Interviewer: What surface of this bacterial thioesterase does the nanobody cover? Here are the sequences, each numbered sequentially rather than by an antibody scheme.

Target: MMDGYYAVAFSAGVDAFMDRVGLDTAYRARSHGTIYTAEMHIVYLRELKAGDPLRLTGQLLGYDPKRIHLFIALHHDAENFLAATAELMLLHINQDERRVAPLPPDILTSLERLSEAHAQLPMPPQVGRKISLTR

Starting nanobody: EVQLAESGGGLVEPGGSLRLSCAASGRASRIYVMGWGRQAPGKQRELVATIADTGEIHYVDSVKGRFTISRDNAKNTVYLQMNSLKPEDTAVYYCNALYAEFPFILIYSWGQGTQVTVSS

This is the structural model for those sequences.
């Protein structure tokens, strides 16, 4: 499996999350705010091949006024196995000032509602996983 | 669910050109990425080119400078202009799309393919 294939999928997953919470293309155009990926940790669990149908889902792990902690799961859609995961720290950036900036209140309200909806989901075992020989 | 319909394949001589198109139909709130893969006889399928709805493009090295991907977001249609075709470009070409079916649920699916044959 080519690494570019995973990168395209996870990038679209972040875009879909941003759409869900109101950080869409229109928001970025009018506010000059955007999301920067500060950290991404990918775990590869099973091989995917070009041609495989895929399904991505997202889980909000946490947030504060400037940062979003996101988890994305990548499944083979037909065989229904978990193929890879991404754990991300996202920063809200004011592009004009090139600085971390607080999220606006309507976005924070959307994140609060999503956080409440996701509160009952189990913590994925890949979250916080460090590279180690003792797995 | 989104359906993908490829067209434009055929037989062409080396050095020739073909233009593939693929229309996406069905329900999607946003189609984030459209693209093309190909599968030659006896080989694994490989990605060829992708284009995001925001305009970001990627090509595999073997086609850079010869193939051009473009996209009409209003028609949910992706195109692959293939110039300077070589026998090694002979393959079934498959359209693909990564789209939102529901909030936080993205599907990446493939079309049925169109045959491209480059021979004298």

Designer: It covers a helical face from target Tyr5 to Arg20, the neighbouring strand from Leu54 to Gly58, and the loop leading into that strand. The binder's CDR3 pairs with the strand through backbone hydrogen bonds, CDR1 lies on the helix, and framework residues meet the loop. All structures and binding outcomes here are computed, and none has been measured. Each candidate is compared with the reference, the best design so far.

Interviewer: I can only afford edits that improve binding. Do R30H and V33P together qualify?

Designer: They don't; predicted binding goes down. In CDR1, Arg30 forms a salt bridge with target Asp19, whereas the mostly neutral histidine finds no steady partner. Pro33 still rests on target Val8 as valine does, so the lost charge pair is the likelier cause.

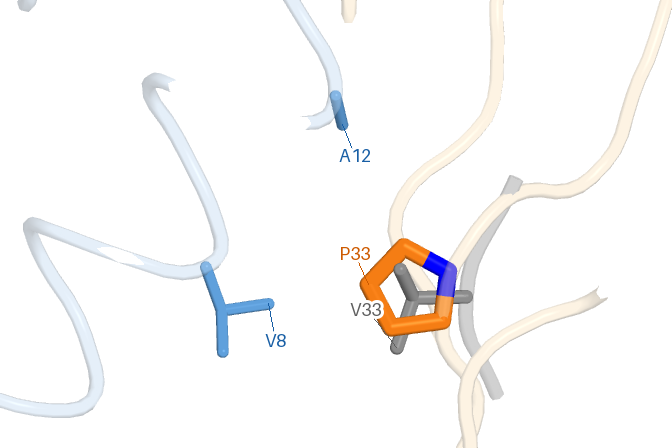
V33P beside target Val8 and Ala12, with the old side chain gray, the new one orange and target residues blue. These views use one predicted model apiece and draw its polar contacts as dashes; some don't hold up in repeat predictions, and the text doesn't count them.

Interviewer: Tell me whether F104L, L106I and I107L, all in CDR3, affect binding.

Designer: They seem to: modelled binding weakens. Phe104 reaches target Phe17, Leu70, Leu114 and His118 and bonds to the Gly58 backbone. Leu104 here meets only Phe17 and Arg20, without that bond. Ile106 gives up target Ala12 but keeps its backbone bond to Leu56, and Leu107 stays against Arg55. No single edit can be blamed.

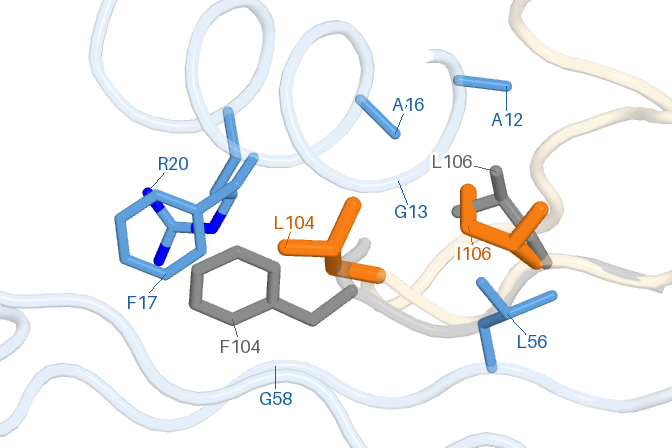
F104L and L106I with target Ala12, Ala16, Phe17, Arg20, Leu56 and Gly58.

Interviewer: Is the candidate with F104Y and I105G a stronger binder?

Designer: No, it's predicted to be weaker. Tyr104 leaves phenylalanine's hydrophobic site and merely grazes target Leu56 and Thr57, while Gly105 loses isoleucine's packing against target Arg55. The hydroxyl may suit that site poorly, or glycine may loosen the loop.

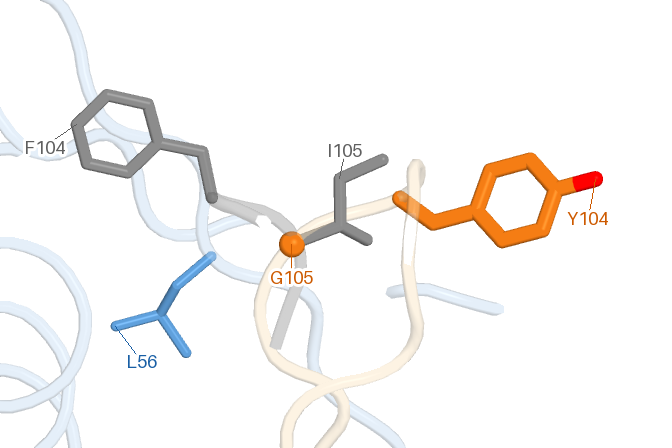
F104Y and I105G near target Leu56, with the old binder laid onto the new pose.

Interviewer: Does a candidate with Y32F, P103S and L106I bind less well than the reference?

Designer: Yes, less well in the prediction. Phe32 still lies on the target helix but lacks tyrosine's hydroxyl, so the hydrogen bond to Asp19 goes. Ser103 drops proline's contact with target Arg20, and Ile106 again loses Ala12.

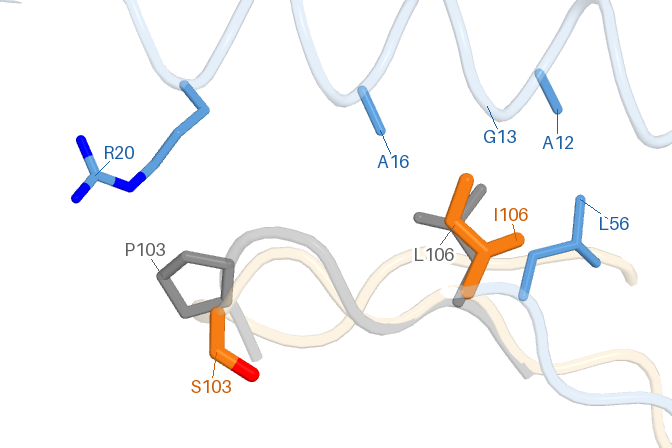
L106I and P103S with target Ala12, Gly13, Ala16, Arg20 and Leu56.

Interviewer: Are Y32F and L106I alone tolerated without loss of affinity?

Designer: No, predicted affinity falls sharply. The complex no longer has a reliable pose, so I can't describe new contacts. Both candidates with this pair do worse, suggesting that the Tyr32 hydroxyl, leucine's shape at 106, or both matter. The contacts don't explain why including P103S softens the loss.

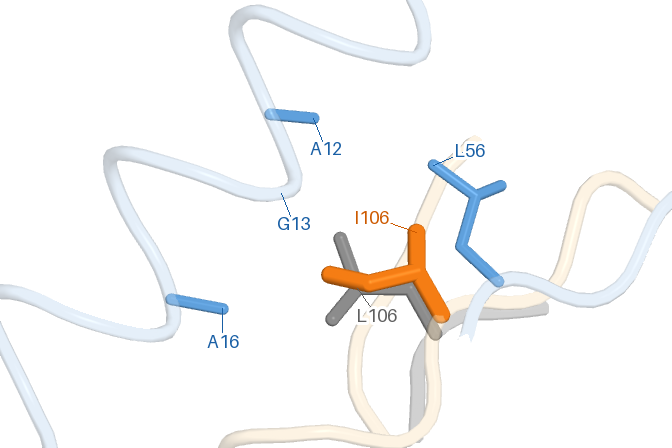
L106I with target Ala12, Gly13, Ala16 and Leu56.

Interviewer: Explain what A52M and F104L do to binding.

Designer: They enhance predicted binding, and this becomes the reference. In CDR2, Ala52 has no steady contact, while the longer methionine brushes target Val8, Ser11, Ala12 and Asp15. Leu104 fits against target Phe17, Arg20 and Leu114, this time keeping the backbone bond to Gly58. Leucine can evidently serve there, though the gain belongs to the pair.

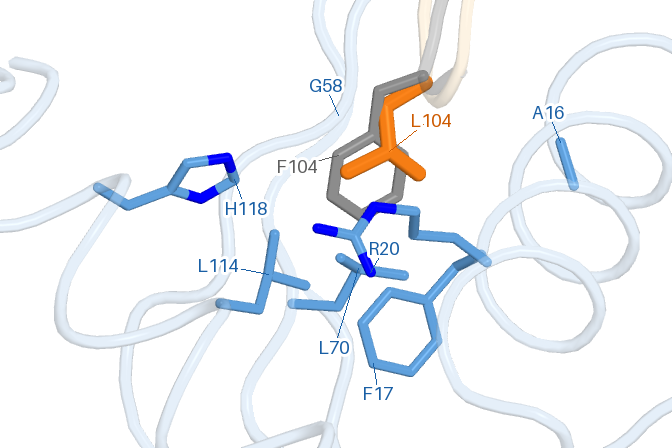
F104L among target Phe17, Arg20, Gly58, Leu70, Leu114 and His118.

Interviewer: Would L104D, L106H and Y108F earn a place in my budget?

Designer: No, computed binding drops steeply, leaving no trustworthy pose. In the reference, these positions bond to the target backbone at Gly58, Leu56 and Leu54, and their side chains cover largely nonpolar surface. Burying a charged aspartate and a polar histidine there is probably costly. Phe108 can't be judged separately.

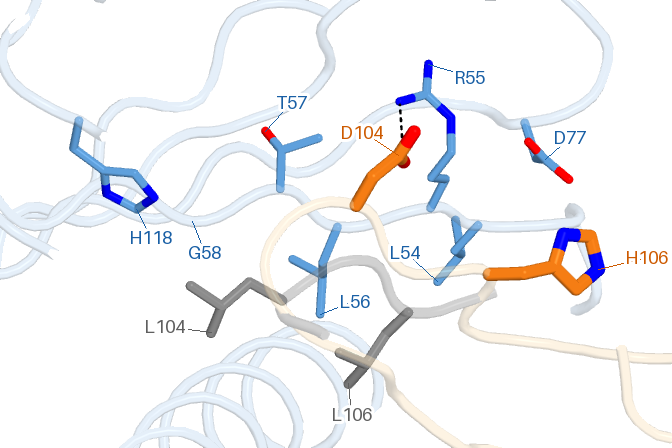
L106H and L104D near target Leu54 to Gly58, Asp77 and His118.

Interviewer: Do R30H and L106Y affect binding?

Designer: Apparently so: predicted binding weakens greatly, and the placement becomes uncertain. Histidine removes the dependable charge that pairs with target Asp19. Tyrosine brings a large ring and a hydroxyl to where Leu106 sits against target Ala12 and Ala16. Either could contribute.

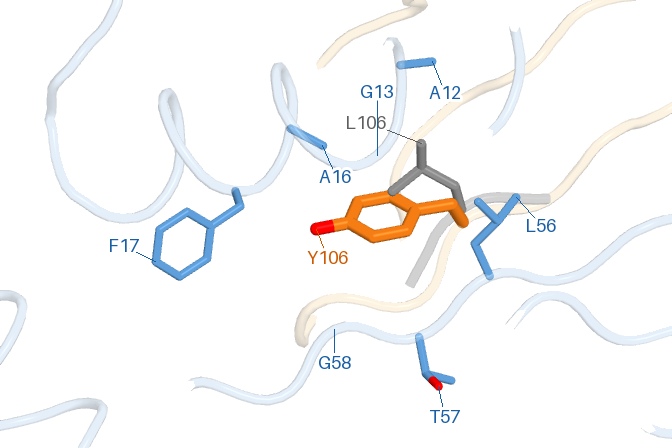
L106Y with target Ala12, Gly13, Ala16, Phe17 and Leu56 to Gly58.

Interviewer: Do H58Q and L106W make a stronger binder?

Designer: No, a weaker one, as modelled. Gln58 in CDR2 just skims target Val8, where histidine has no steady contact. Trp106 keeps the backbone bond to target Leu56 and spreads to Gly13, Phe17, Thr57, Gly58 and Ile72, but loses Ala12. Touching more residues need not mean fitting better, and the ring may crowd the space between helix and strand.

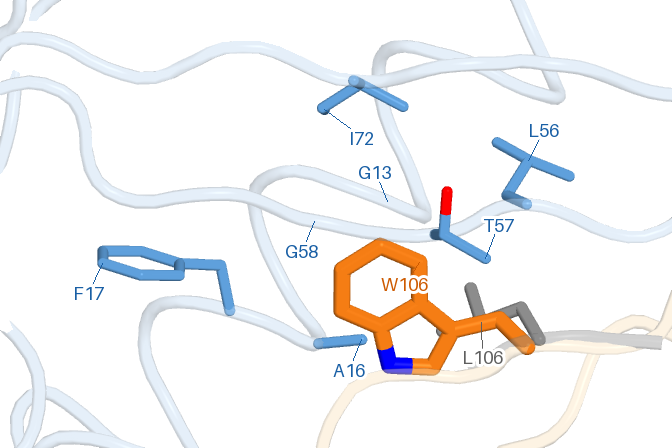
L106W among target Gly13, Ala16, Phe17, Leu56 to Gly58 and Ile72.

Interviewer: With H58L, P103D and I107K, does it bind less well than the reference?

Designer: No, it's predicted to bind better, and all three carry forward. Binder Leu58 gains nonpolar contact with target Gly4 and Val8. Asp103 turns proline's faint touch on target Arg20 into a salt bridge. Lys107 lies along target Arg55 as isoleucine does, and adds a salt bridge to Asp77. Each suits its surroundings, but their shares are unknown.

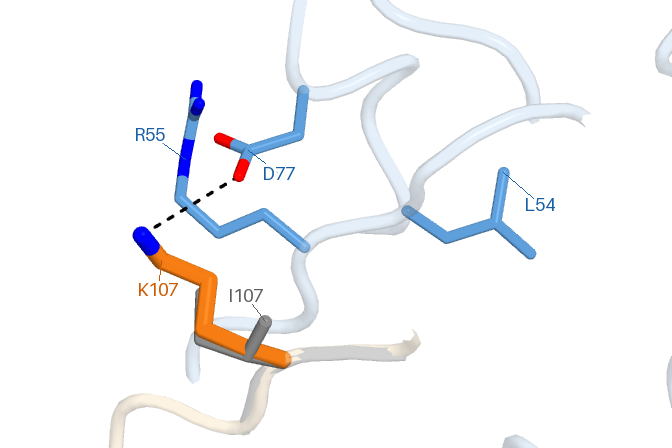
I107K with target Leu54, Arg55 and Asp77.

Interviewer: Are Y32A and K107N tolerated?

Designer: No, much of the expected affinity is lost, along with any dependable pose. Alanine can't replace Tyr32's cover of target Ala12, Asp15 and Ala16 or its hydrogen bond to Asp19. Neutral asparagine can't form Lys107's salt bridge with target Asp77. The candidate presumably gives up holds in both CDR1 and CDR3.

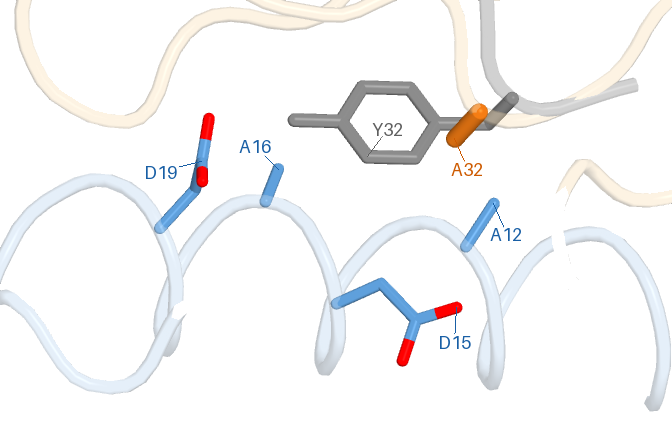
Y32A with target Ala12, Asp15, Ala16 and Asp19.

Interviewer: What do Y32N and L104V do to binding?

Designer: They severely impair it in the model. Asn32 hardly reaches the helix that tyrosine covers, and the bond to target Asp19 disappears. Val104 leaves target Phe17, Leu114 and the Gly58 backbone for Arg20 and Arg55, and Lys107 loses its packing too. Both replacements may be too short to keep the loops seated.

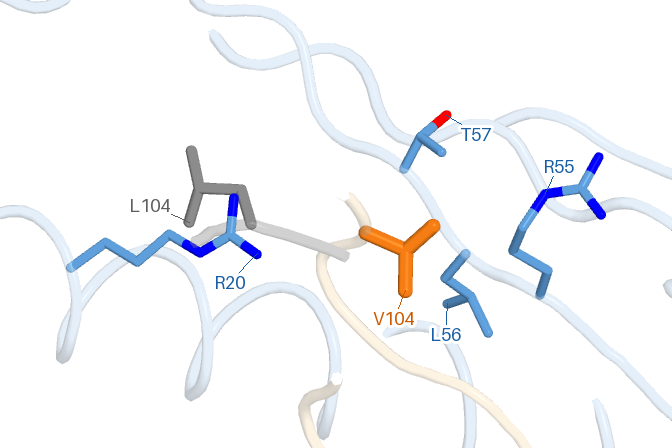
L104V near target Arg20 and Arg55 to Thr57, with the old binder laid onto the new pose.

Interviewer: Do L98Y and L104F qualify as an improvement worth paying for?

Designer: They don't; predicted binding is flat, so the reference stays. In CDR3, Tyr98 keeps leucine's contact with target Ala9 but loses Ala12. Phe104 settles on target Thr57, away from Phe17 and Leu114, and the Gly58 bond goes. Tyr32 and Leu106 pick up some packing, but the contacts don't clearly explain the tie.

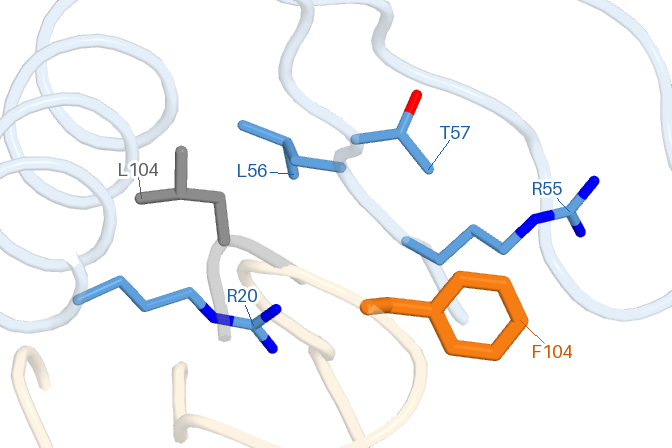
L104F near target Arg20 and Arg55 to Thr57, with the old binder laid onto the new pose.

Interviewer: Tell me whether D103W and L106G change binding.

Designer: They appear to: computed binding weakens. Trp103 trades the salt bridge with target Arg20 for a glancing contact. Gly106 keeps the backbone bond to target Leu56 but has no side chain to cover Ala12 and Ala16. Leu104 also slips from target Phe17 and Gly58, which suggests the loop rearranges.

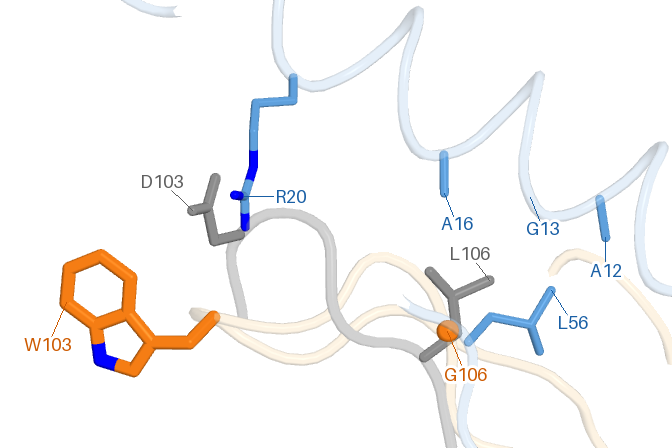
L106G and D103W with target Ala12, Gly13, Ala16, Arg20 and Leu56.

Interviewer: Is the candidate with F102G and Y108L stronger?

Designer: Yes, it's predicted to be stronger and becomes the reference. Leu108 keeps tyrosine's packing and backbone bond with target Leu54 and adds contact with Tyr5, so a compact nonpolar side chain seems to fit. Neither Phe102 nor Gly102 steadily touches the target, though glycine might help CDR3 turn. I can't separate these effects.

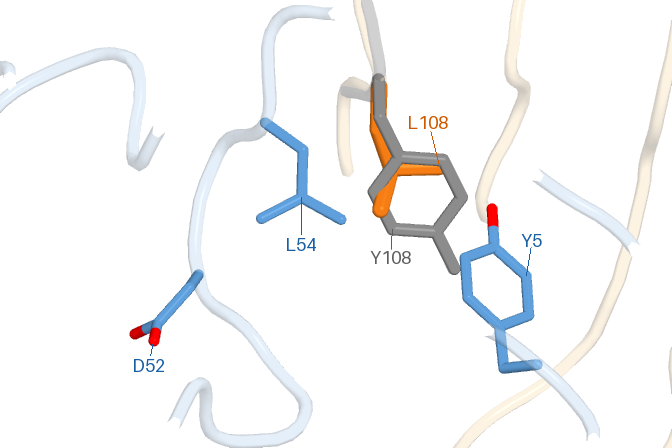
Y108L with target Tyr5, Asp52 and Leu54.

Interviewer: Does a candidate with R30K and D53Y bind less well?

Designer: No, about as well in the prediction, and the reference stands. Arg30 now bridges target Asp15 and Asp19, while lysine holds only Asp19. In CDR2, Tyr53 packs against target Asp15, removing the like charge that Asp53 places nearby. The loss and the relief may cancel.

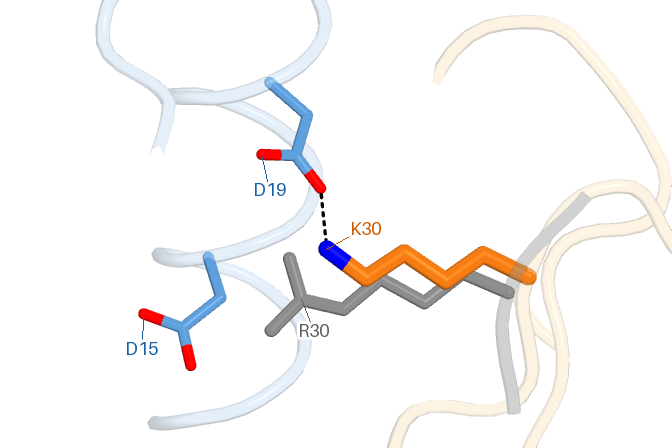
R30K with target Asp15 and Asp19.

Interviewer: Are T50S and I105V tolerated without loss of affinity?

Designer: Yes, with predicted affinity essentially unchanged, so neither is adopted. Thr50 in CDR2 rests on target Tyr5, whereas serine only brushes Tyr5 and Met1. Val105 meets target Arg55 as isoleucine does. These positions seem able to spare a methyl group.

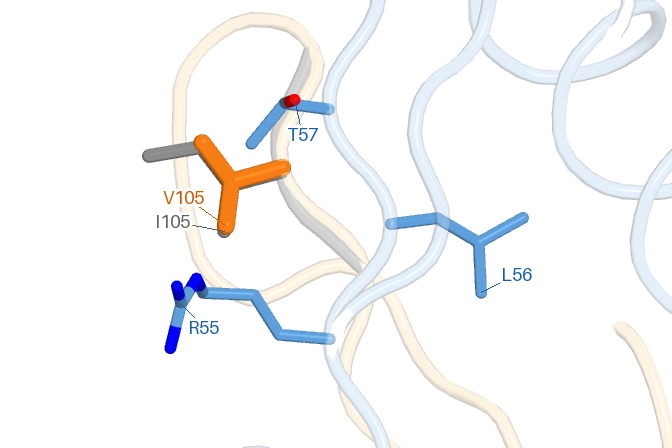
I105V with target Arg55, Leu56 and Thr57.

Interviewer: Which design is best overall, and what does this target want?

Designer: The best carries A52M, H58L, F102G, P103D, F104L, I107K and Y108L. It is predicted to bind far better than the start, with a confidently modelled interface.

Its sequence: EVQLAESGGGLVEPGGSLRLSCAASGRASRIYVMGWGRQAPGKQRELVATIMDTGEILYVDSVKGRFTISRDNAKNTVYLQMNSLKPEDTAVYYCNALYAEGDLILKLSWGQGTQVTVSS

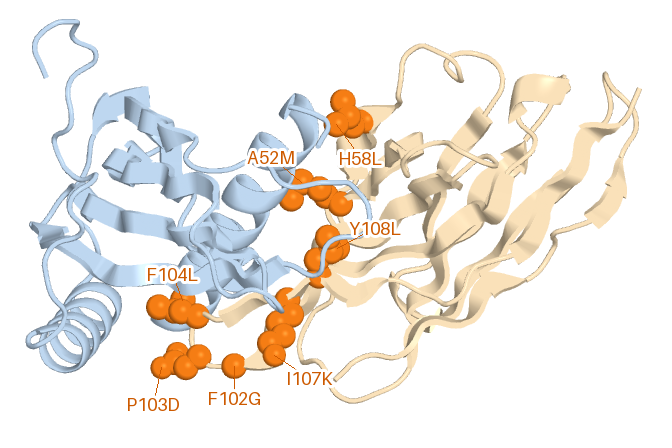
The whole final complex, with the target pale blue, the binder pale orange and side chains that differ from the start as orange spheres.

Designer: The predictions favor a CDR3 paired with the target strand, with leucines at binder positions 104, 106 and 108 bonding to the backbone of Gly58, Leu56 and Leu54 and covering nearby nonpolar surface. Around that core they favor complementary charges: binder Asp103 for target Arg20, Lys107 for Asp77, and a positive residue at 30 for Asp19. On the helix they favor binder Tyr32, with both ring and hydroxyl, and nonpolar side chains at 52 and 58. Framework Arg45, Leu47 and Trp110 cover the target loop around Ala50.

The changes to avoid, though always seen alongside other edits, are polar or short side chains at binder position 104, histidine at 30, and replacing Tyr32 or Leu106. Every candidate that alters either of those last two, even conservatively, is predicted to bind less well.